The target is a DUF3168 domain-containing protein from Bradyrhizobium, and the sequence shown may represent a single domain of it.

Target sequence: MSDTPVLATFPATIQLTAQHVADQIIAAFEGGSNYWIEEVTPKKGRELAKERPWYACPNVWSGDFLIEIKVQEDKAYELTPASIKTGLDYLSKQAASRIAEIVEENGDAETGDVFLQACLFGDIVYG

The site spans helices, a strand and loops. It mixes hydrophobic target residues, such as Phe29, Ile37, Val40 and Tyr55, with charged ones, including Asp23, Glu30, Arg46 and Arg52. The binder is a 64-residue minibinder with three helices.

Starting binder sequence: RKMRIKELADEFERQGIKNKEVEDLFYELKDIADNGEGRNFKRFKRAMKKLQKHPVYQKFRASQ

All structures and binding effects described here are computed predictions, not measurements. Each step mutates the current lead, meaning the best design up to that point, and is compared with it. Mutations carry forward only when they improve on that lead.

## Step 1: F44W/K45H

F44W/K45H alters binder helix 3, where Phe44 rests against target Glu30 and Lys45 against target Asn34. With these mutations, the complex is predicted to form less readily. No reliable binding mode emerges, and the effects of the two changes cannot be separated.

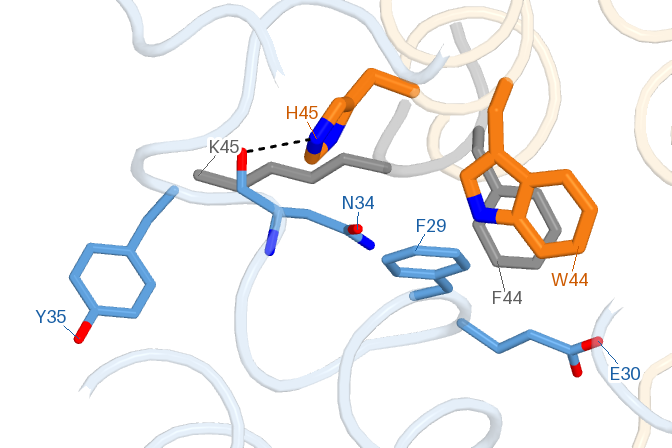
F44W/K45H near target Phe29, Glu30, Asn34 and Tyr35, with old side chains in gray, new ones in orange and target residues in blue. Each close-up shows one of several predicted models, with close polar atoms joined by dashes; the discussion ignores those that don't recur across predictions.

## Step 2: G38Y

G38Y replaces a binder loop glycine that only grazes target Val40. This variant's predicted binding is weaker than that of the current lead. Its placement is uncertain, possibly because the loop accommodates a bulky ring poorly.

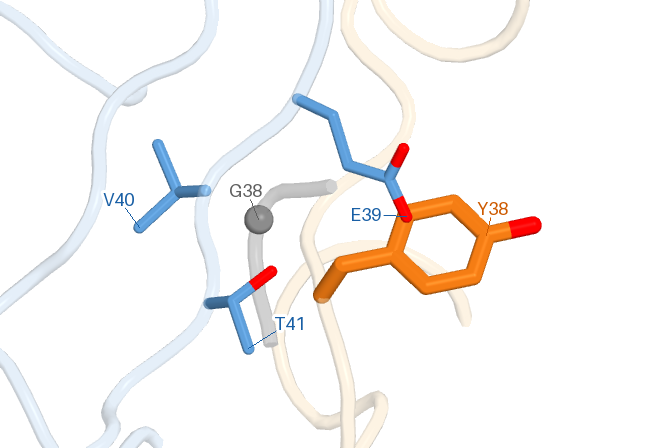
G38Y, laid onto the earlier design's pose, near target Glu39, Val40 and Thr41.

## Step 3: A33L/F44Y

A33L/F44Y changes binder Ala33, in helix 2, which lightly touches target Glu30, Pro53 and Tyr55, and binder Phe44, which lies against target Glu30. The computed affinity trails that of the current lead. No dependable complex results, and either larger side chain could be responsible.

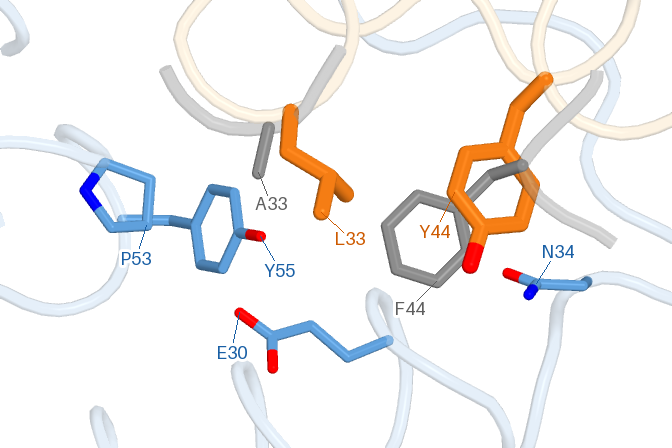
A33L/F44Y with target Glu30, Asn34, Pro53 and Tyr55.

## Step 4: F41Y

F41Y adds a hydroxyl to binder Phe41, a helix 3 residue nestled among target Phe29, Asn34, Ile37 and Val40. Against the target, this form is predicted to perform worse than the current lead. Its contacts are unresolved, but a hydroxyl may be costly to bury in this largely hydrophobic patch.

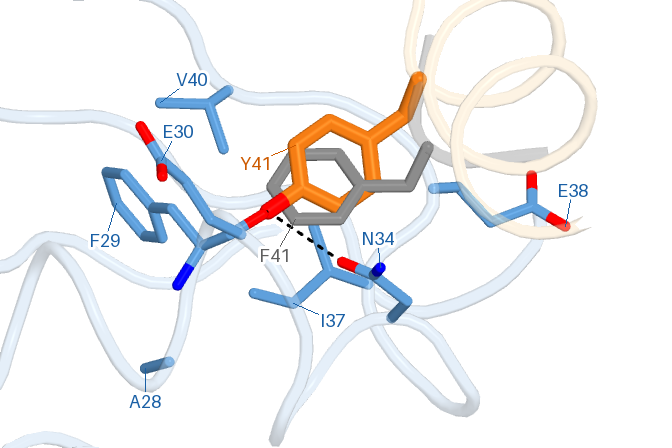
F41Y with target Phe29, Asn34, Ile37 and Val40.

## Step 5: R39N/F41H

R39N/F41H replaces the same binder phenylalanine along with loop residue Arg39, which skims target Glu38, Glu39 and Val40. As a result, predicted affinity decreases. The variant has no well-defined pose. Histidine may be too polar for the patch, although its effect is not isolated.

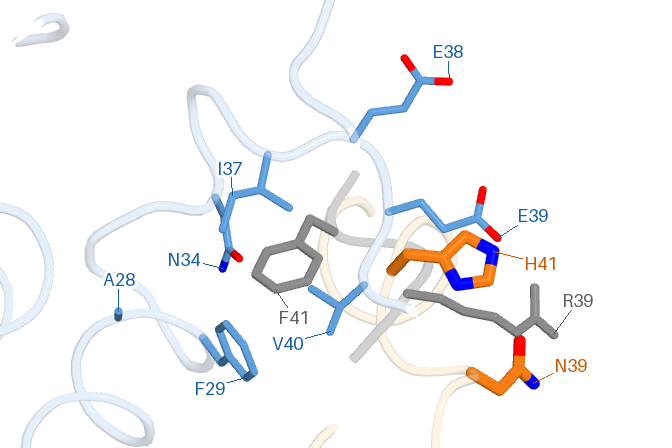
R39N/F41H with target Phe29, Asn34 and Ile37 through Val40.

## Step 6: R39F

R39F puts an aromatic ring in place of binder Arg39, which makes only glancing contact with the target strand. If the binder undergoes this mutation, the complex is predicted to form far more readily, and the variant becomes the current lead.

Binder Phe39 lies against target Phe29, Val40 and Tyr55 and forms a backbone-to-backbone hydrogen bond with Val40. Binder Asp31 and Asp34 gain salt bridges to target Arg52 and Arg46, respectively, and binder Ala33 settles against target Tyr55, while binder Glu37 loses its bridge to Arg46. The ring probably anchors the loop by covering hydrophobic surface that suits a charged arginine poorly.

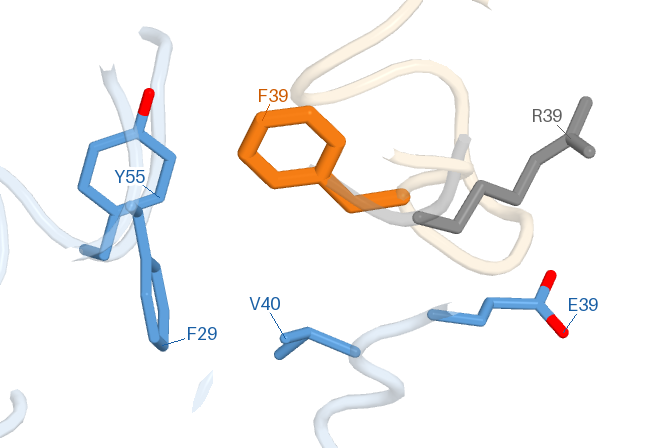
R39F with target Phe29, Glu39, Val40 and Tyr55.

## Step 7: F44W

F44W enlarges the binder ring that rests on target Glu30. The variant's modelled binding is weaker than that of the current lead. Trp44 keeps this contact and adds a hydrogen bond to the Glu30 backbone, but binder Asp31 and Asp34 lose their salt bridges, and Asp34 loses a backbone hydrogen bond with target Arg52. The larger ring may shift the binder at the expense of helix 2.

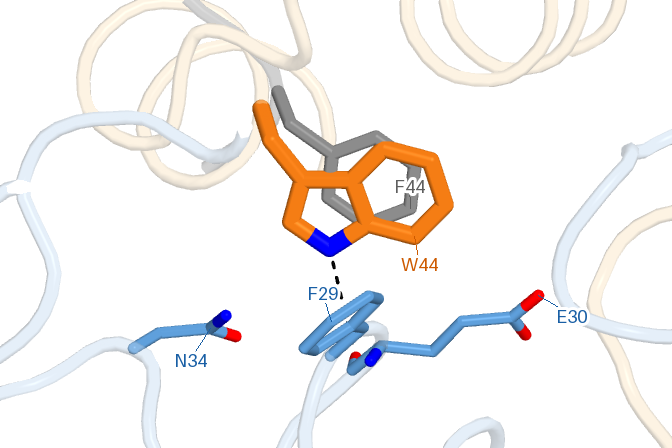
F44W with target Phe29, Glu30 and Asn34.

## Step 8: F44R

F44R places a positive charge where binder Phe44 meets target Glu30. The predicted affinity falls far below that of the current lead, and no reliable pose is found. Although arginine could in principle pair with glutamate, the position appears to depend on the packing of a nonpolar ring.

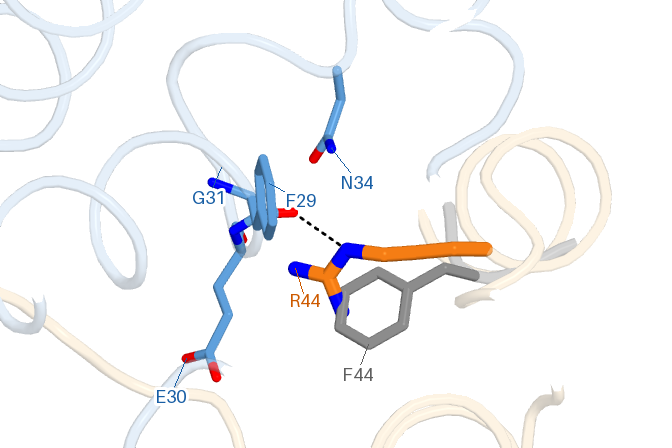
F44R with target Phe29, Glu30, Gly31 and Asn34.

## Step 9: R1K

R1K changes the binder's N-terminal arginine, which lies against target Asp23 and forms a salt bridge with it. This form is predicted to perform far worse than the current lead. Lys1 makes no lasting target contact. Binder Ile5 and Asp34 also lose packing against target Glu30 and Trp54, respectively, and binder Asp31 loses its bridge to target Arg52. Charge alone seems insufficient, perhaps because arginine's longer reach and flat guanidinium group hold the carboxylate better.

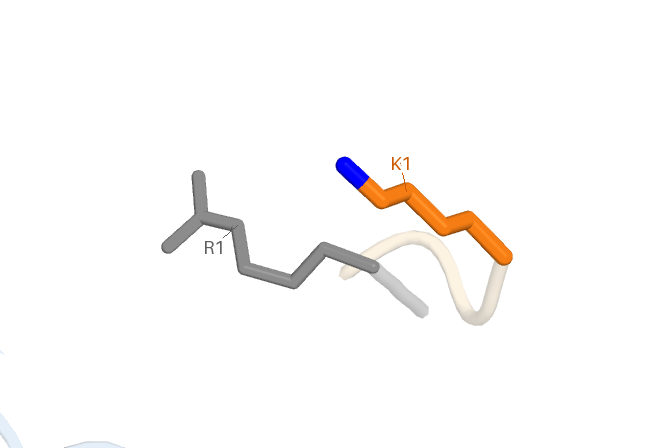
R1K, with the old binder laid onto the new pose and no target residue close enough to be drawn.

## Step 10: F39Y/F44Y

F39Y/F44Y adds hydroxyls to binder Phe39, which contacts target Phe29, Val40 and Tyr55, and to binder Phe44, beside target Glu30. As a result, computed affinity drops steeply. The binder cannot be placed with confidence, and either hydroxyl might disturb close packing.

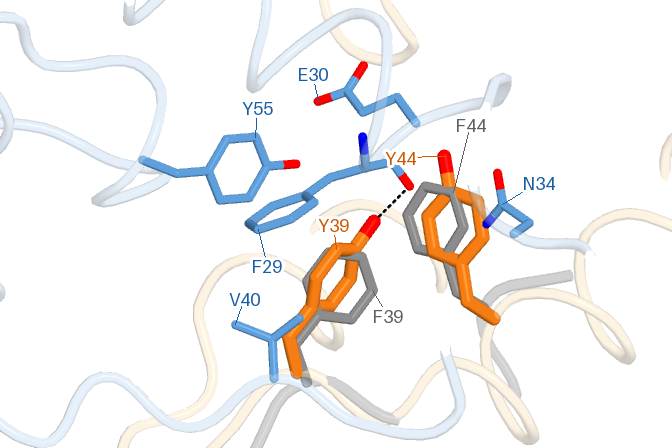
F39Y/F44Y with target Phe29, Glu30, Asn34, Val40 and Tyr55.

## Step 11: D34W/F39V

D34W/F39V shrinks binder Phe39 on its hydrophobic patch and replaces Asp34 in helix 2. That aspartate forms a salt bridge with target Arg46 and engages target Arg52, Pro53 and Trp54 through packing and hydrogen bonds. With both mutations, the complex is expected to form far less readily. No clear binding mode remains, plausibly because a polar network and a hydrophobic anchor are disturbed together.

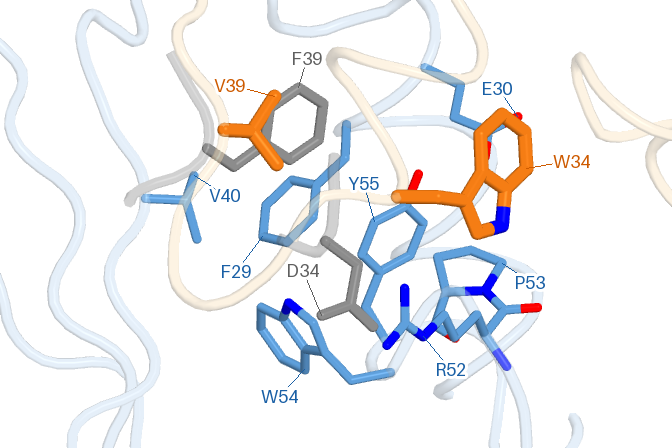
D34W/F39V with target Phe29, Val40 and Arg52 through Tyr55.

## Step 12: Y27E/F41I

Y27E/F41I changes binder Tyr27, a helix 2 residue with no stable target contact, and binder Phe41, which touches target Phe29, Asn34, Ile37, Glu38 and Val40. This variant's predicted binding is far stronger than that of the current lead, and both mutations carry forward.

Binder Glu27 forms a salt bridge with target Arg52. Binder Ile41 keeps the contacts with Asn34, Ile37 and Glu38, including a backbone hydrogen bond to Glu38. Binder Arg4 gains packing against target Asp23, as does binder Lys30 against Arg52 despite their like charges, while binder Asp34 and Phe39 lose some contacts. The benefit may come from the new charge pair, the more compact isoleucine or both.

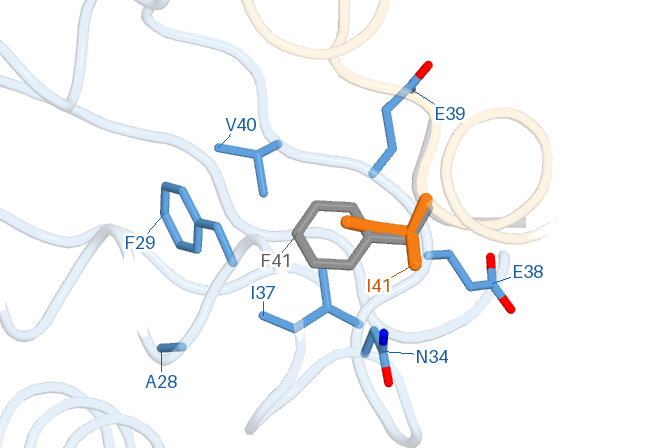
F41I with target Phe29, Asn34, Ile37, Glu38 and Val40.

## Step 13: F39I/I41W

F39I/I41W replaces binder Phe39, now against target Val40 and Tyr55, and binder Ile41, against target Asn34, Ile37 and Glu38. The computed affinity trails that of the current lead by a wide margin. Ile39 retains Tyr55 and the backbone hydrogen bond to Val40 but no longer packs against that valine. Trp41 leaves Asn34 and spreads over target Phe29 and Ile37 through Val40. Poorer filling at position 39 or excess bulk at 41 could explain the decline.

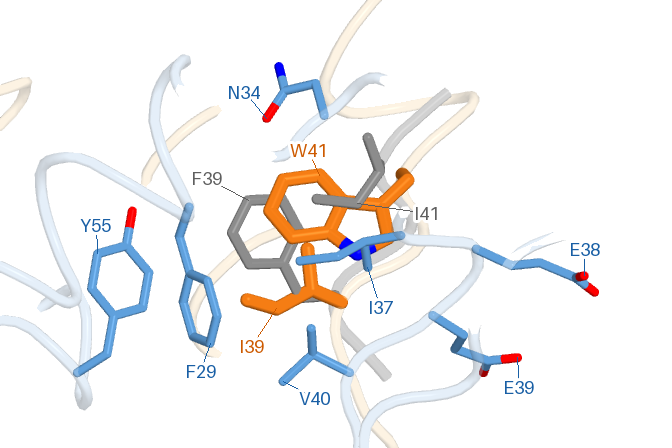
F39I/I41W with target Phe29, Asn34, Ile37 through Val40, and Tyr55.

## Step 14: F39Y

F39Y alone adds a hydroxyl to the binder ring lying on target Val40 and Tyr55. This form is predicted to perform far worse than the current lead. It yields no trustworthy pose, which suggests that the patch lacks room or a hydrogen-bonding partner for the hydroxyl.

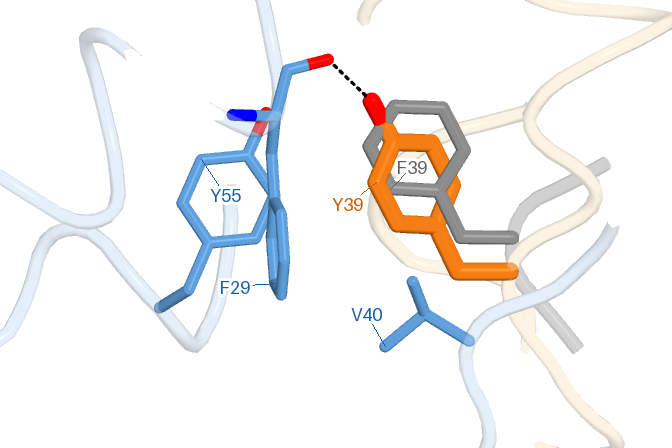
F39Y with target Phe29, Val40 and Tyr55.

## Step 15: R4E

R4E reverses the charge of binder Arg4, a loop residue that touches target Ile26 and forms a salt bridge with target Asp23. Predicted affinity roughly holds, and the current lead is retained. Binder Glu4 keeps only the Ile26 contact, so the salt bridge apparently contributes little overall.

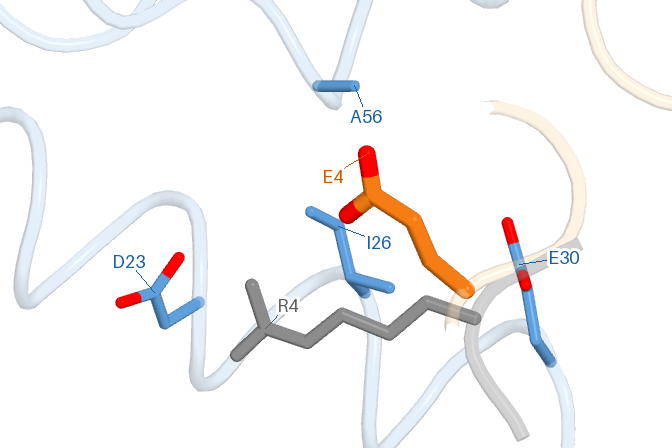
R4E with target Asp23, Ile26, Glu30 and Ala56.

## Step 16: R4G

R4G removes the binder side chain that contacts target Asp23 and Ile26. With this mutation, the complex is predicted to form more readily, and the variant becomes the current lead. Gly4 only brushes target Ile26 and Glu30. However, binder Arg1 regains a salt bridge with Asp23 and meets target Glu105, while binder Lys2 rests on target Ala27. Glycine's flexibility may let the N-terminus settle in a way that neither arginine nor glutamate allows.

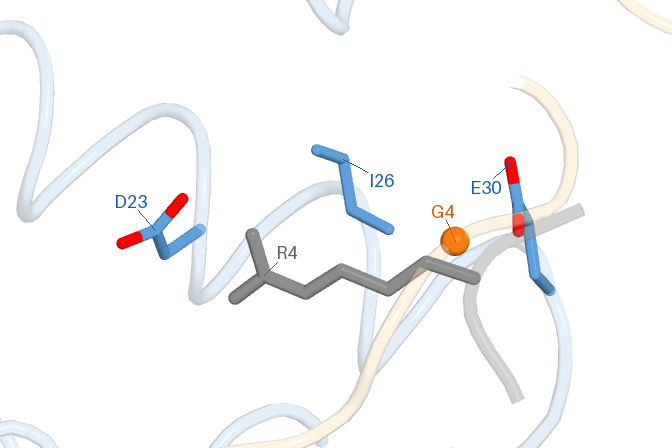
R4G with target Asp23, Ile26 and Glu30.

## Step 17: G38N

G38N adds a small polar side chain at binder Gly38, which sits loosely beside target Glu39, Val40 and Thr41. The variant's modelled binding is on par with that of the current lead, so it is not kept. Binder Asn38 contacts Glu39 and hydrogen-bonds to Thr41, but mixed gains and losses elsewhere may cancel any benefit.

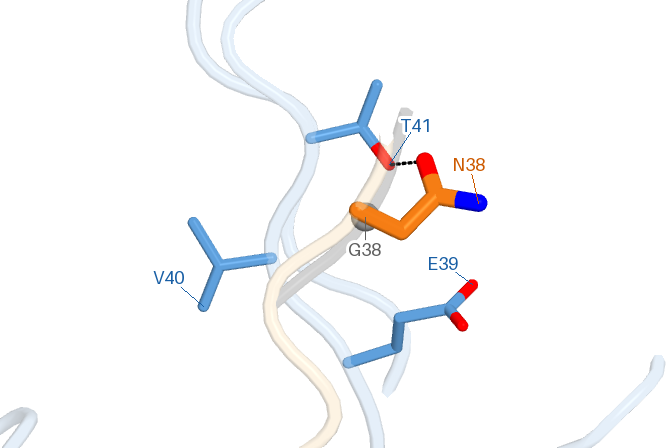
G38N with target Glu39, Val40 and Thr41.

## Step 18: K42R

K42R preserves the charge of binder Lys42, a helix 3 residue in marginal contact with target Glu38. The predicted affinity about equals that of the current lead, which stays in place. Binder Arg42 remains just as peripheral, which probably explains the result, although binder Lys45 loses its hydrogen bond to the backbone of target Asn34.

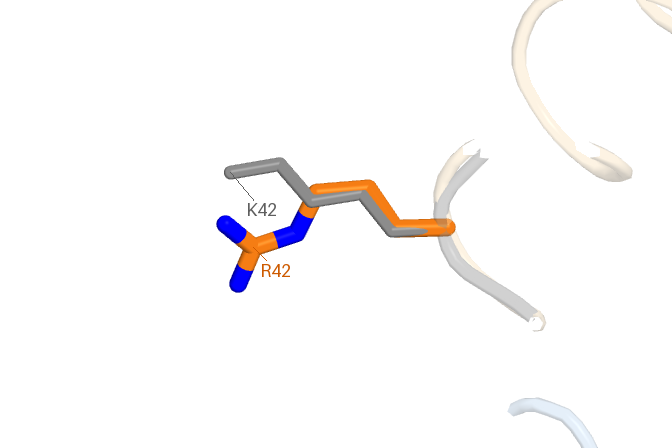
K42R, with no target residue close enough to be drawn.

## Step 19: K42W

K42W puts a large aromatic ring in place of the same binder lysine near target Glu38. This form is predicted to perform on a par with the current lead and is not adopted. Trp42 scarcely reaches Glu38. Binder Phe39 regains contact with target Phe29, and binder Lys45 again loses its hydrogen bond. Position 42 appears to lie outside the working interface.

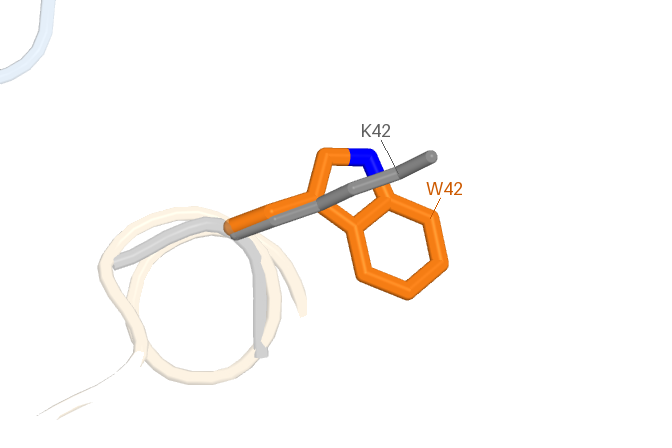
K42W, with no target residue near enough to be shown.

## Final design and target preferences

The best design overall is the step 16 variant, which carries R4G/Y27E/R39F/F41I. It has a confidently modelled interface and is predicted to bind far better than the starting design.

Final binder sequence: RKMGIKELADEFERQGIKNKEVEDLFEELKDIADNGEGFNIKRFKRAMKKLQKHPVYQKFRASQ

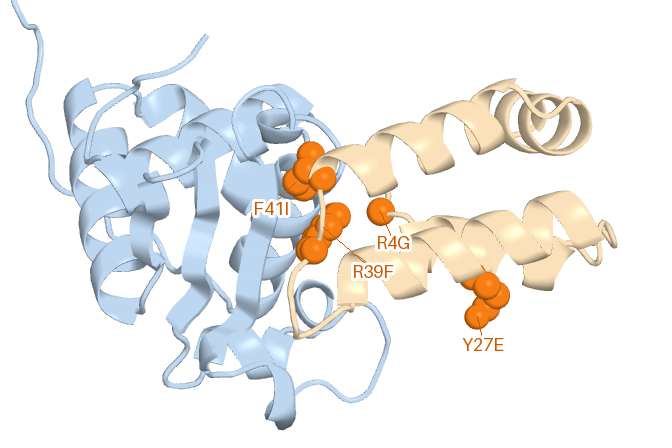
The whole final complex, with the target in pale blue, the binder in pale orange and side chains that differ from the start as orange spheres.

The predictions favor a closely fitted nonpolar center. Phenylalanine at binder position 39, against target Val40 and Tyr55, has the clearest support. Phenylalanine is also preferred at binder position 44, against target Glu30. Isoleucine suits binder position 41, beside target Asn34, Ile37 and Glu38, although its benefit is seen only together with Y27E. Backbone hydrogen bonds from positions 39 and 41 tie this region to the target strand.

Around that center, the favored design presents acidic side chains on helix 2, with binder Glu27 and Asp31 facing target Arg52 and binder Asp34 facing target Arg46. At the binder's N-terminus, the predictions favor arginine at position 1, paired with target Asp23, and glycine at position 4. Binder position 42 tolerates lysine, arginine or tryptophan, and position 38 accepts glycine or asparagine.

In the binder, the predictions argue against tyrosine at positions 38, 39 and 41, arginine at 39 and 44, tryptophan at 44 and lysine at 1. Leu33, Trp34, Asn39, Val39, Ile39, His41, Trp41, Tyr44 and His45 appear only in double mutants of the binder with weaker predicted binding, so the case against each is less certain.